A binder for this site on the DNA primase of Azospirillum thermophilum has to cover a chemically mixed surface. Aromatic and aliphatic side chains lie among arginines, small polar residues and exposed backbone, so burying the nonpolar groups risks cutting their polar neighbors off from water.

Target sequence: MPSPRPVSFDRVNAAALAALPAILARLFPAGKREGAEFVIGNLNGDPGRSLRVSYRKGCWRDFSADIGGADPVSLVAAKERVSQIEAARLLGRMLGVDHG

Starting sequence of the 93-residue minibinder: MDLEDLTDEDLREIARELKRNYEEYKRAGVEPSEILKALAMDFITLLRKRFDRTPGFSRFFKREGNSYYLFTPSGSVLFFGIDENGEIEFSLR

The predicted pose of the binder on its target:
């Protein structure tokens, strides 16, 4: 029986970035693509334009609430109000990988 | 609730939660440099849970090398950082 791999936020973020359009559509059904960015109103998923996510970098910012992060793990943690490791595990389940 | 309403006991509770998260990161095999960054983000999440609004915590939150500091308006300082053995220290000063 193989041992579980150590959790690596860099590895989870890289995997999430590779599948970011599908992840964002699942997390924020009311969101829209605007060029190089995904756009939604806020972390609760309401329609609007204040929260933006870079498809290329995975960084994000809500310009109305003045909160942001550098990567998809931080986005999930902010949306779900959970720890970084909890967010990484949620992303792992979403991506079909077992990192936690 | 305002940031100035935080008491030393609130900071101790936050430190205890961060320490529990730290132990979980160690059990999960997370690299020490990633742990420190994750704990800094966890701290922001814990502060957000105590306030209904998005506060300007970044002006009170400062990194110096392998250490992170929170200065409260009441004058308390929560410190955490990686020591030379790769372990994370927590203190309230």
């Amino acid at each position: 029986m193989p041992s579980p791999r150590p959790v690596s936020f860099d590895r989870v973020n890289a995997a999430a970035l590779a599948a970011l359009p599908a992840i964002l559509a699942r997390l924020f059904p009311a969101g829209k693509r605007e060029g190089a960015e995904f756009v939604i109103g806020n972390l609760n998923g309401d329609p609007g334009r204040s929260l933006r996510v870079s498809y290329r970098k995975g960084c994000w910012r809500d310009f109305s609430a003045d909160i942001g992060g550098a990567d998809p793990v931080s986005l999930v943690a902010a949306k779900e109000r959970v720890s970084q490791i909890e967010a990484a595990r949620l992303l792992g389940r979403m991506l079909g990988v077992d990192h936690g | 609730m305002d940031l100035e309403d935080l008491t030393d006991e609130d900071l101790r509770e936050i430190a205890r939660e961060l320490k529990r998260n730290y132990e979980e990161y160690k059990r999960a095999g997370v690299e020490p440099s990633e742990i420190l960054k994750a704990l800094a983000m966890d701290f922001i999440t814990l502060l957000r849970k105590r306030f209904d609004r998005t506060p300007g915590f970044s002006r009170f939150f400062k990194r110096e090398g392998n250490s992170y500091y929170l200065f409260t308006p009441s004058g308390s300082v929560l410190f955490f950082g990686i020591d030379e053995n790769g372990e994370i220290e927590f203190s309230l000063r």

All structures here are predicted, and every outcome is computed from them rather than measured. Each mutant is made from, and compared with, the best design so far, called the parent.

## Mutant 1: Y25V

Y25V ranks far worse than the parent. Tyr25, in the binder's first helix, lies against the target's Phe9 and Ile85, and with valine there the complex has no reliable pose. Valine is hydrophobic but much shorter, so it probably cannot span the two residues as the ring does.

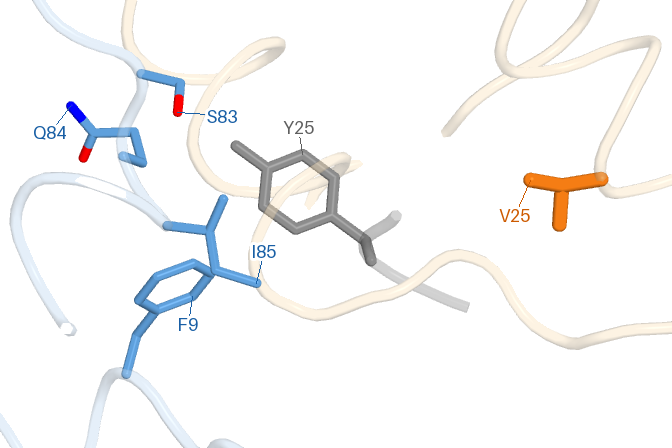
Y25V laid onto the parent's pose near target Phe9 and Ile85, with the old side chain gray, the new one orange and target residues blue. Each close-up shows one of several predicted models, with close polar atoms joined by dashes; a bond that most other predictions lack is treated as absent in the text.

## Mutant 2: E24L+A28L+E34R

The triple mutant E24L+A28L+E34R also ranks far worse. In the parent's first helix, Glu24 touches target Ile85 and forms a salt bridge with Arg89, while Ala28 makes a backbone hydrogen bond with target Val7. Glu34, in the second helix, hydrogen-bonds to the backbone of target Phe9 and Asp10, although it sits near the latter's negative charge.

Arginine could relieve that repulsion, but the mutant also gives up the salt bridge and adds bulk beside Val7. It cannot be placed with confidence, and no one mutation can be blamed.

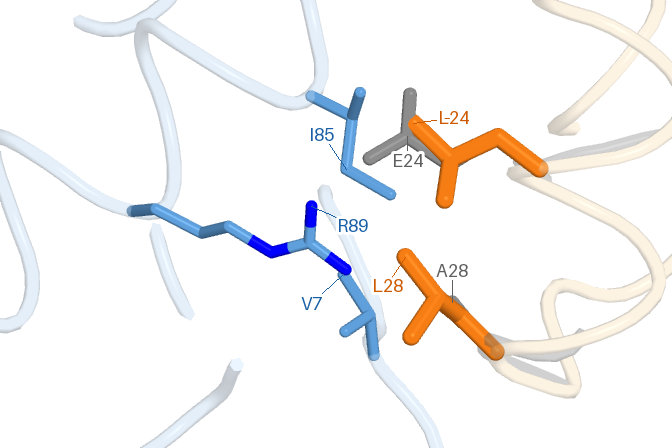
A28L and E24L laid onto the parent's pose, with target Val7, Ile85 and Arg89.

## Mutant 3: A38H

With A38H, the design ranks better. Histidine touches the same target residues from the second helix as alanine does, Phe9 and Gln84, and its ring plausibly fills more of the space beside them. Binder Tyr25 gains a hydrogen bond to the backbone of target Ile85. Meanwhile, binder Val30 leaves target Val7 and Phe9, and Glu34 loses its bond to the Phe9 backbone. A38H is carried forward.

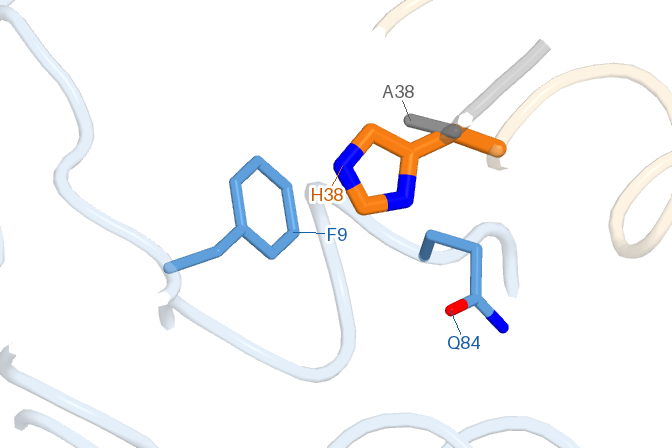
A38H beside target Phe9 and Gln84.

## Mutant 4: Y25D

Y25D ranks far below the new parent. Aspartate replaces the ring that covers target Phe9 and Ile85 and now bonds to the Ile85 backbone, and no convincing pose remains. With both a short nonpolar and a short charged residue faring badly, the size and flat surface of tyrosine seem to matter.

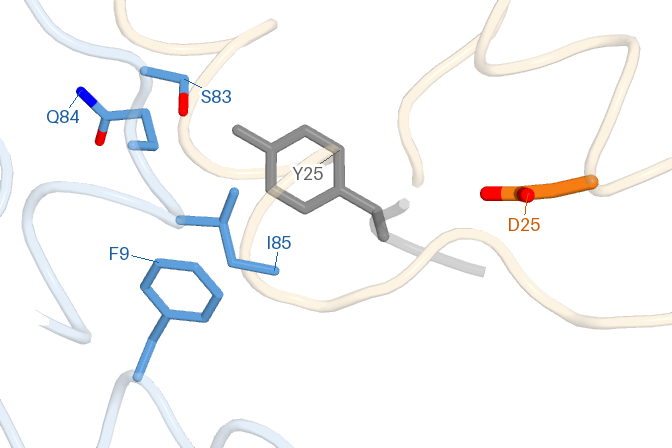
Y25D laid onto the parent's pose, with target Phe9, Ser83, Gln84 and Ile85.

## Mutant 5: T45V

The T45V mutant ranks worse. Valine keeps the shape of this second-helix threonine, trading a hydroxyl for a methyl group, and still rests on target Arg81 and Val82. Binder Arg48 loses contact with target Ile67, which suggests a small rearrangement but does not clearly explain the drop.

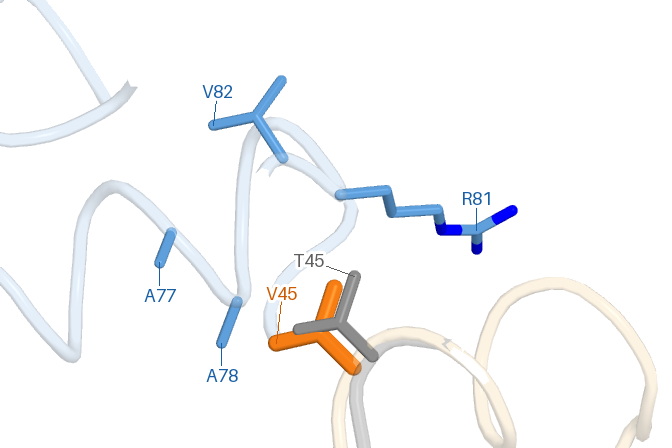
T45V among target Ala77, Ala78, Arg81 and Val82.

## Mutant 6: D42Y

D42Y leaves the design ranking far worse. Asp42, in the binder's second helix, sits against target Ser83 and hydrogen-bonds to the backbone of Gln84, at the start of a target helix. A carboxylate suits such a place, where backbone NH groups are exposed. Tyrosine probably cannot reproduce that geometry, and the mutant has no dependable pose.

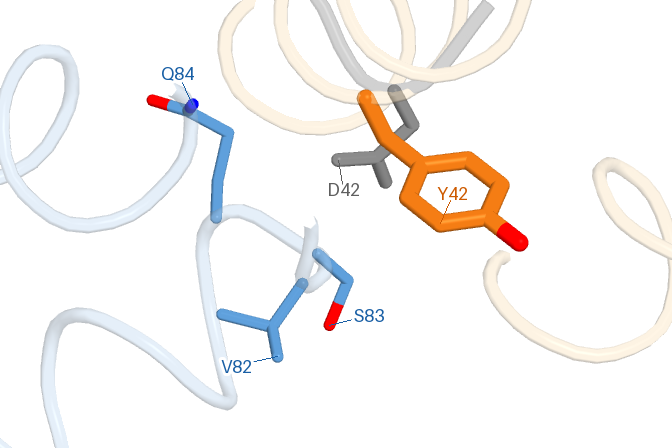
D42Y laid onto the parent's pose, with target Val82, Ser83 and Gln84.

## Mutant 7: D42F

D42F likewise ranks far worse. Phenylalanine has no side-chain atom that can take over the bond to the target's Gln84 backbone, and again no pose can be trusted. Both aromatic replacements add bulk and remove charge, so the two effects cannot be separated.

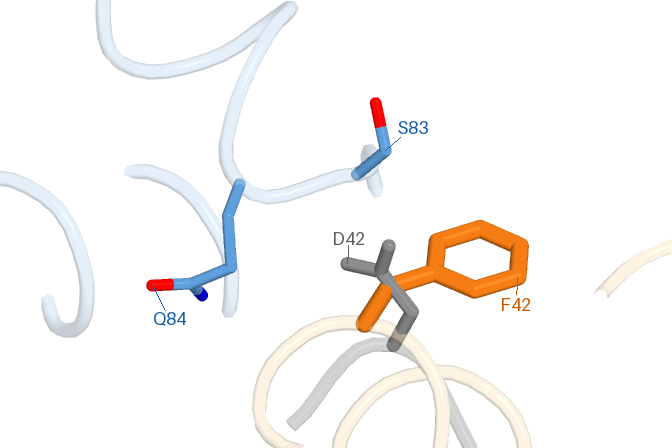
D42F laid onto the parent's pose, beside target Ser83 and Gln84.

## Mutant 8: K49L+F51Y+F57S

Together, K49L+F51Y+F57S rank worse than the parent. Lys49, in the second helix, touches only target Arg81, whereas leucine also reaches Leu43, Ile67 and Ala78 and bonds to Arg81 through its own backbone. In the following binder loop, position 51 has no lasting target contact before or after, and serine loses the faint touch of Phe57 on target Asp66.

The pose shifts, however. Binder Thr45 leaves target Arg81 and Val82, Arg48 loses its bond to the target's Ala78 backbone, and Glu24 approaches the like-charged target Glu86. These changes may outweigh the wider leucine contact, though which mutation causes them is unknown.

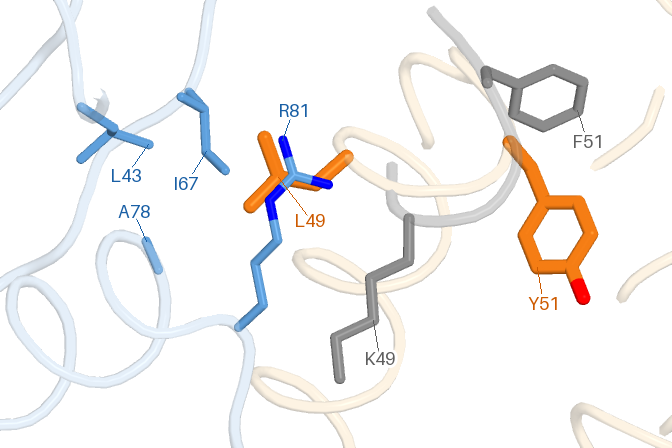
K49L and F51Y, with the parent laid onto the new pose, and target Leu43, Ile67, Ala78 and Arg81.

## Mutant 9: R48A

Shortening the side chain with R48A makes the design rank worse. From the second helix, Arg48 lies on target Ile67 and hydrogen-bonds to the Ala78 backbone, despite the nearby positive charge of Arg81. Alanine only grazes Arg81, although binder Val30 regains contact with target Phe9. The arginine's reach and hydrogen bond appear to be worth more than relief from the repulsion.

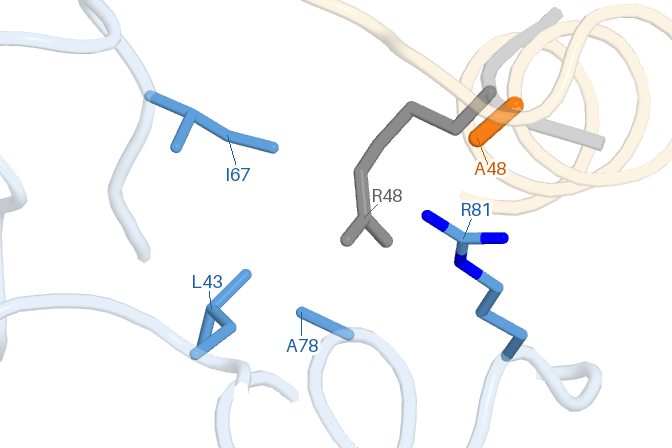
R48A with target Leu43, Ile67, Ala78 and Arg81.

## Mutant 10: A28Y

A28Y ranks far worse. Ala28 sits close enough to target Val7 for their backbones to hydrogen-bond. The mutant adopts a different pose, in which Tyr28 bonds to target Glu37 and lies against Arg52, Ser54, Cys59 and Trp60. The ring probably does not fit beside Val7, and its new contacts belong to a less favorable arrangement.

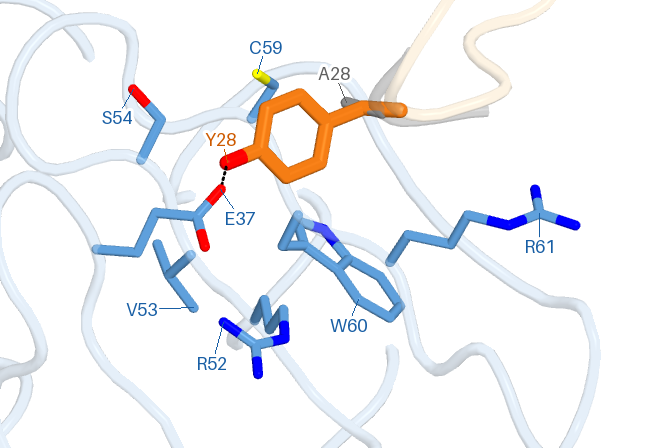
A28Y, with the parent laid onto the new pose, among target Glu37, Arg52, Ser54, Cys59 and Trp60.

## Mutant 11: P55A

The loop mutation P55A ranks better. Proline only brushes target Ala65, and alanine has no persistent target contact, so the contacts do not account for the gain. Replacing proline frees a backbone NH and loosens the loop, which might help it settle. P55A joins A38H in the parent.

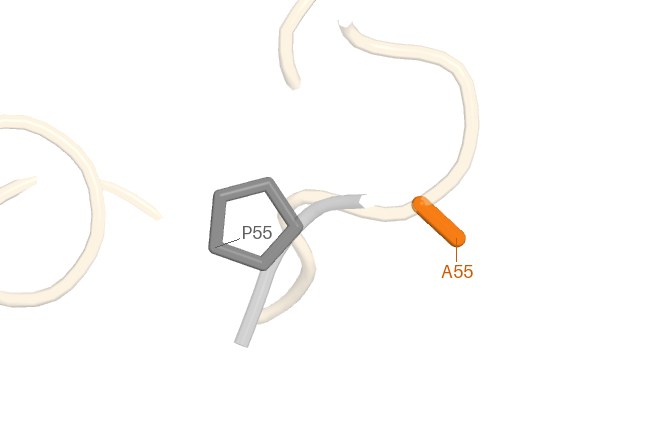
P55A, with no target residue close enough to be drawn.

## Mutant 12: E24D

E24D ranks about level with the parent. Aspartate is one carbon shorter but keeps both the contact with target Ile85 and the salt bridge with Arg89. Either acid seems able to reach the long, flexible arginine, and the parent retains Glu24.

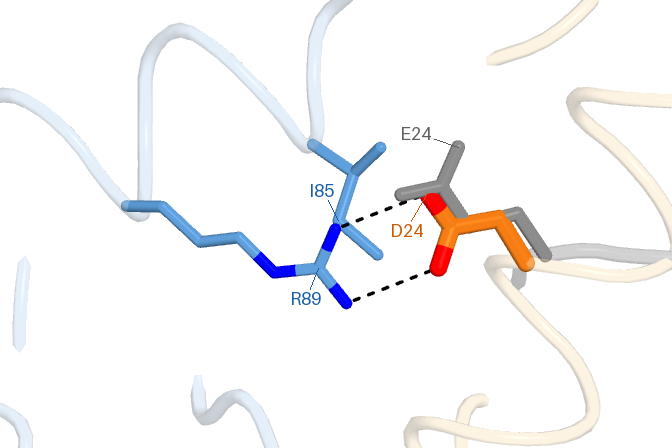
E24D beside target Ile85 and Arg89.

## Mutant 13: M41N

On its own, M41N ranks worse. The smaller, polar asparagine still meets target Gln84 from the second helix, as methionine does, and binder Lys49 gains contact with target Arg81. Farther away, binder Arg27 leaves target Pro4, and Ala28 loses both its packing and its backbone bond with target Val7. This loosening at the target's N-terminal segment may contribute to the decline.

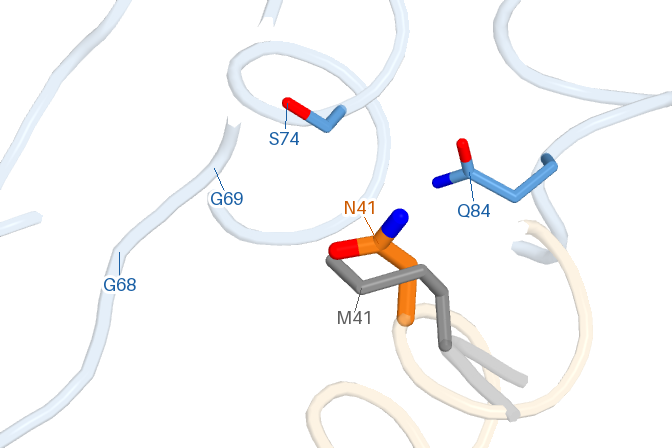
M41N with target Gly68, Gly69, Ser74 and Gln84.

## Mutant 14: D42S+I44V+T45S

D42S+I44V+T45S ranks far worse. Three second-helix side chains shrink: Asp42, which bonds to the target's Gln84 backbone, Ile44, which skims target Ile67, and Thr45, which rests on target Arg81 and Val82. The pose becomes uncertain. Loss of the carboxylate would fit the other results at position 42, but reduced packing at 44 and 45 could matter too.

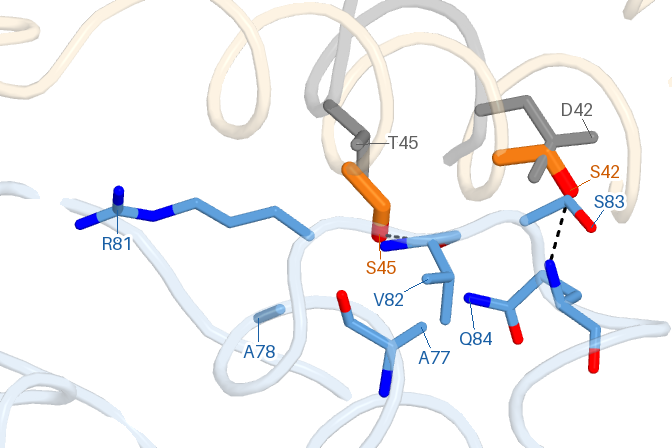
T45S and D42S with target Ala77, Ala78 and Arg81 through Gln84.

## Mutant 15: M41N+F43V+T45V

The combination M41N+F43V+T45V ranks better. Asn41 keeps the contact with target Gln84, and Val45 adds target Ala77 to Arg81 and Val82. Binder position 43, in the same helix, makes no regular target contact as phenylalanine or valine. Binder Asp42 gains a bond to the target's Gln84 side chain, and Arg48 now packs against target Leu43 and Ala78. Three links disappear: binder Tyr25 to the target's Ile85 backbone, Arg27 to target Pro4, and the backbone bond of Ala28 to target Val7.

M41N and T45V each rank worse alone, the latter in an earlier parent, so their effects seem to depend on context. The smaller Val43 may let the helix seat differently, but F43V is never tested alone and cannot be given the credit. All three mutations are carried forward.

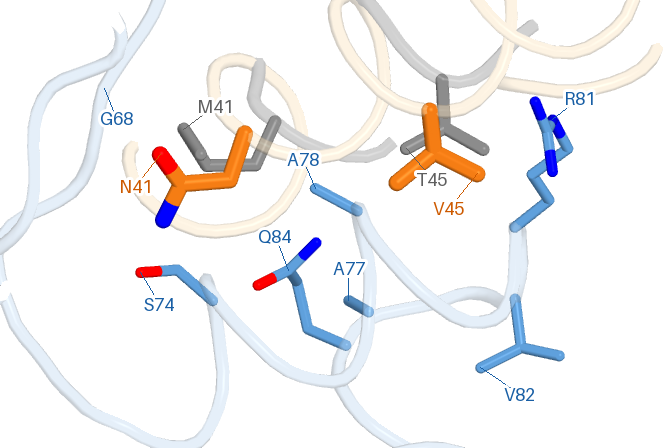
T45V and M41N with target Ser74, Ala77, Arg81, Val82 and Gln84.

## Mutant 16: E24F

E24F ranks far worse than this parent. A bulky, neutral ring replaces the glutamate that touches target Ile85 and pairs with Arg89, and no well-defined pose results. Aspartate is tolerated here while both mutants with a hydrophobic replacement fare badly, which points to a need for the negative charge.

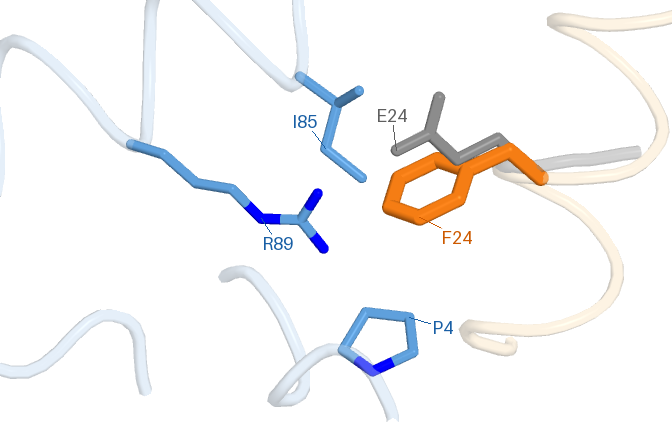
E24F laid onto the parent's pose, with target Pro4, Ile85 and Arg89.

## Mutant 17: H38Y

With H38Y, the ranking is essentially unchanged. Tyrosine lies against target Phe9 and Gln84 just as histidine does, suggesting that either ring can fill this space. A backbone bond that the parent makes between binder Ala55 and target Ala65 is lost, with no evident net cost. His38 stays.

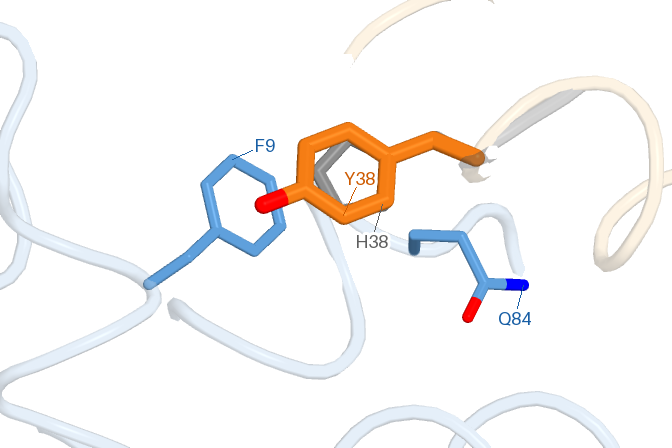
H38Y beside target Phe9 and Gln84.

## What the target favors

The best design is mutant 15, which carries A38H+M41N+F43V+T45V+P55A. It ranks far better than the starting design and has a confidently predicted interface.

Final sequence: MDLEDLTDEDLREIARELKRNYEEYKRAGVEPSEILKHLANDVIVLLRKRFDRTAGFSRFFKREGNSYYLFTPSGSVLFFGIDENGEIEFSLR

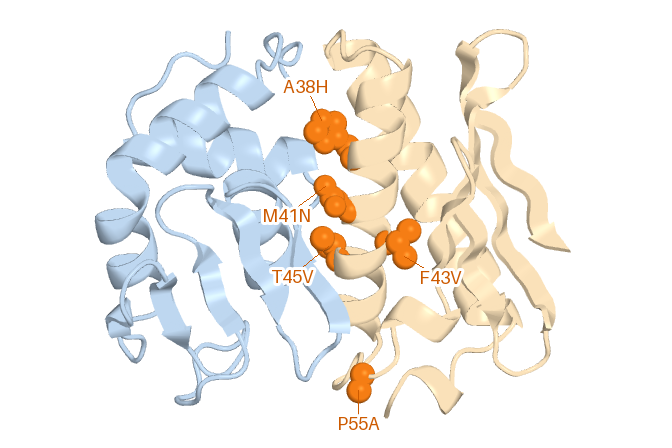
The final complex, with the target pale blue, the binder pale orange and the side chains that differ from the start as orange spheres.

Around the target's Phe9, Gln84 and Ile85, the predictions favor two binder rings: tyrosine at 25, and histidine or tyrosine at 38. They also favor two acids, glutamate or aspartate at 24 to pair with target Arg89, and aspartate at 42 to bond with target Gln84.

Farther along the second helix, they favor arginine at 48, reaching target Leu43, Asn44 and Ala78, and a compact, branched side chain at 45 against target Arg81 and Val82. Valine there and asparagine at 41 are favored only in the combination that includes Val43. In the binder's loop, alanine is preferred to proline at 55, and in the final model residues 54, 55, 57 and 58 hydrogen-bond to target Ala65 or Asp66.

The predictions disfavor short side chains at binder positions 25 and 48, a large ring at 28, and hydrophobic replacements for the acids at 24 and 42. Added bulk is favored where it appears to fill space beside target Phe9 and Gln84, but not where it replaces a salt bridge or a hydrogen bond to the target's backbone.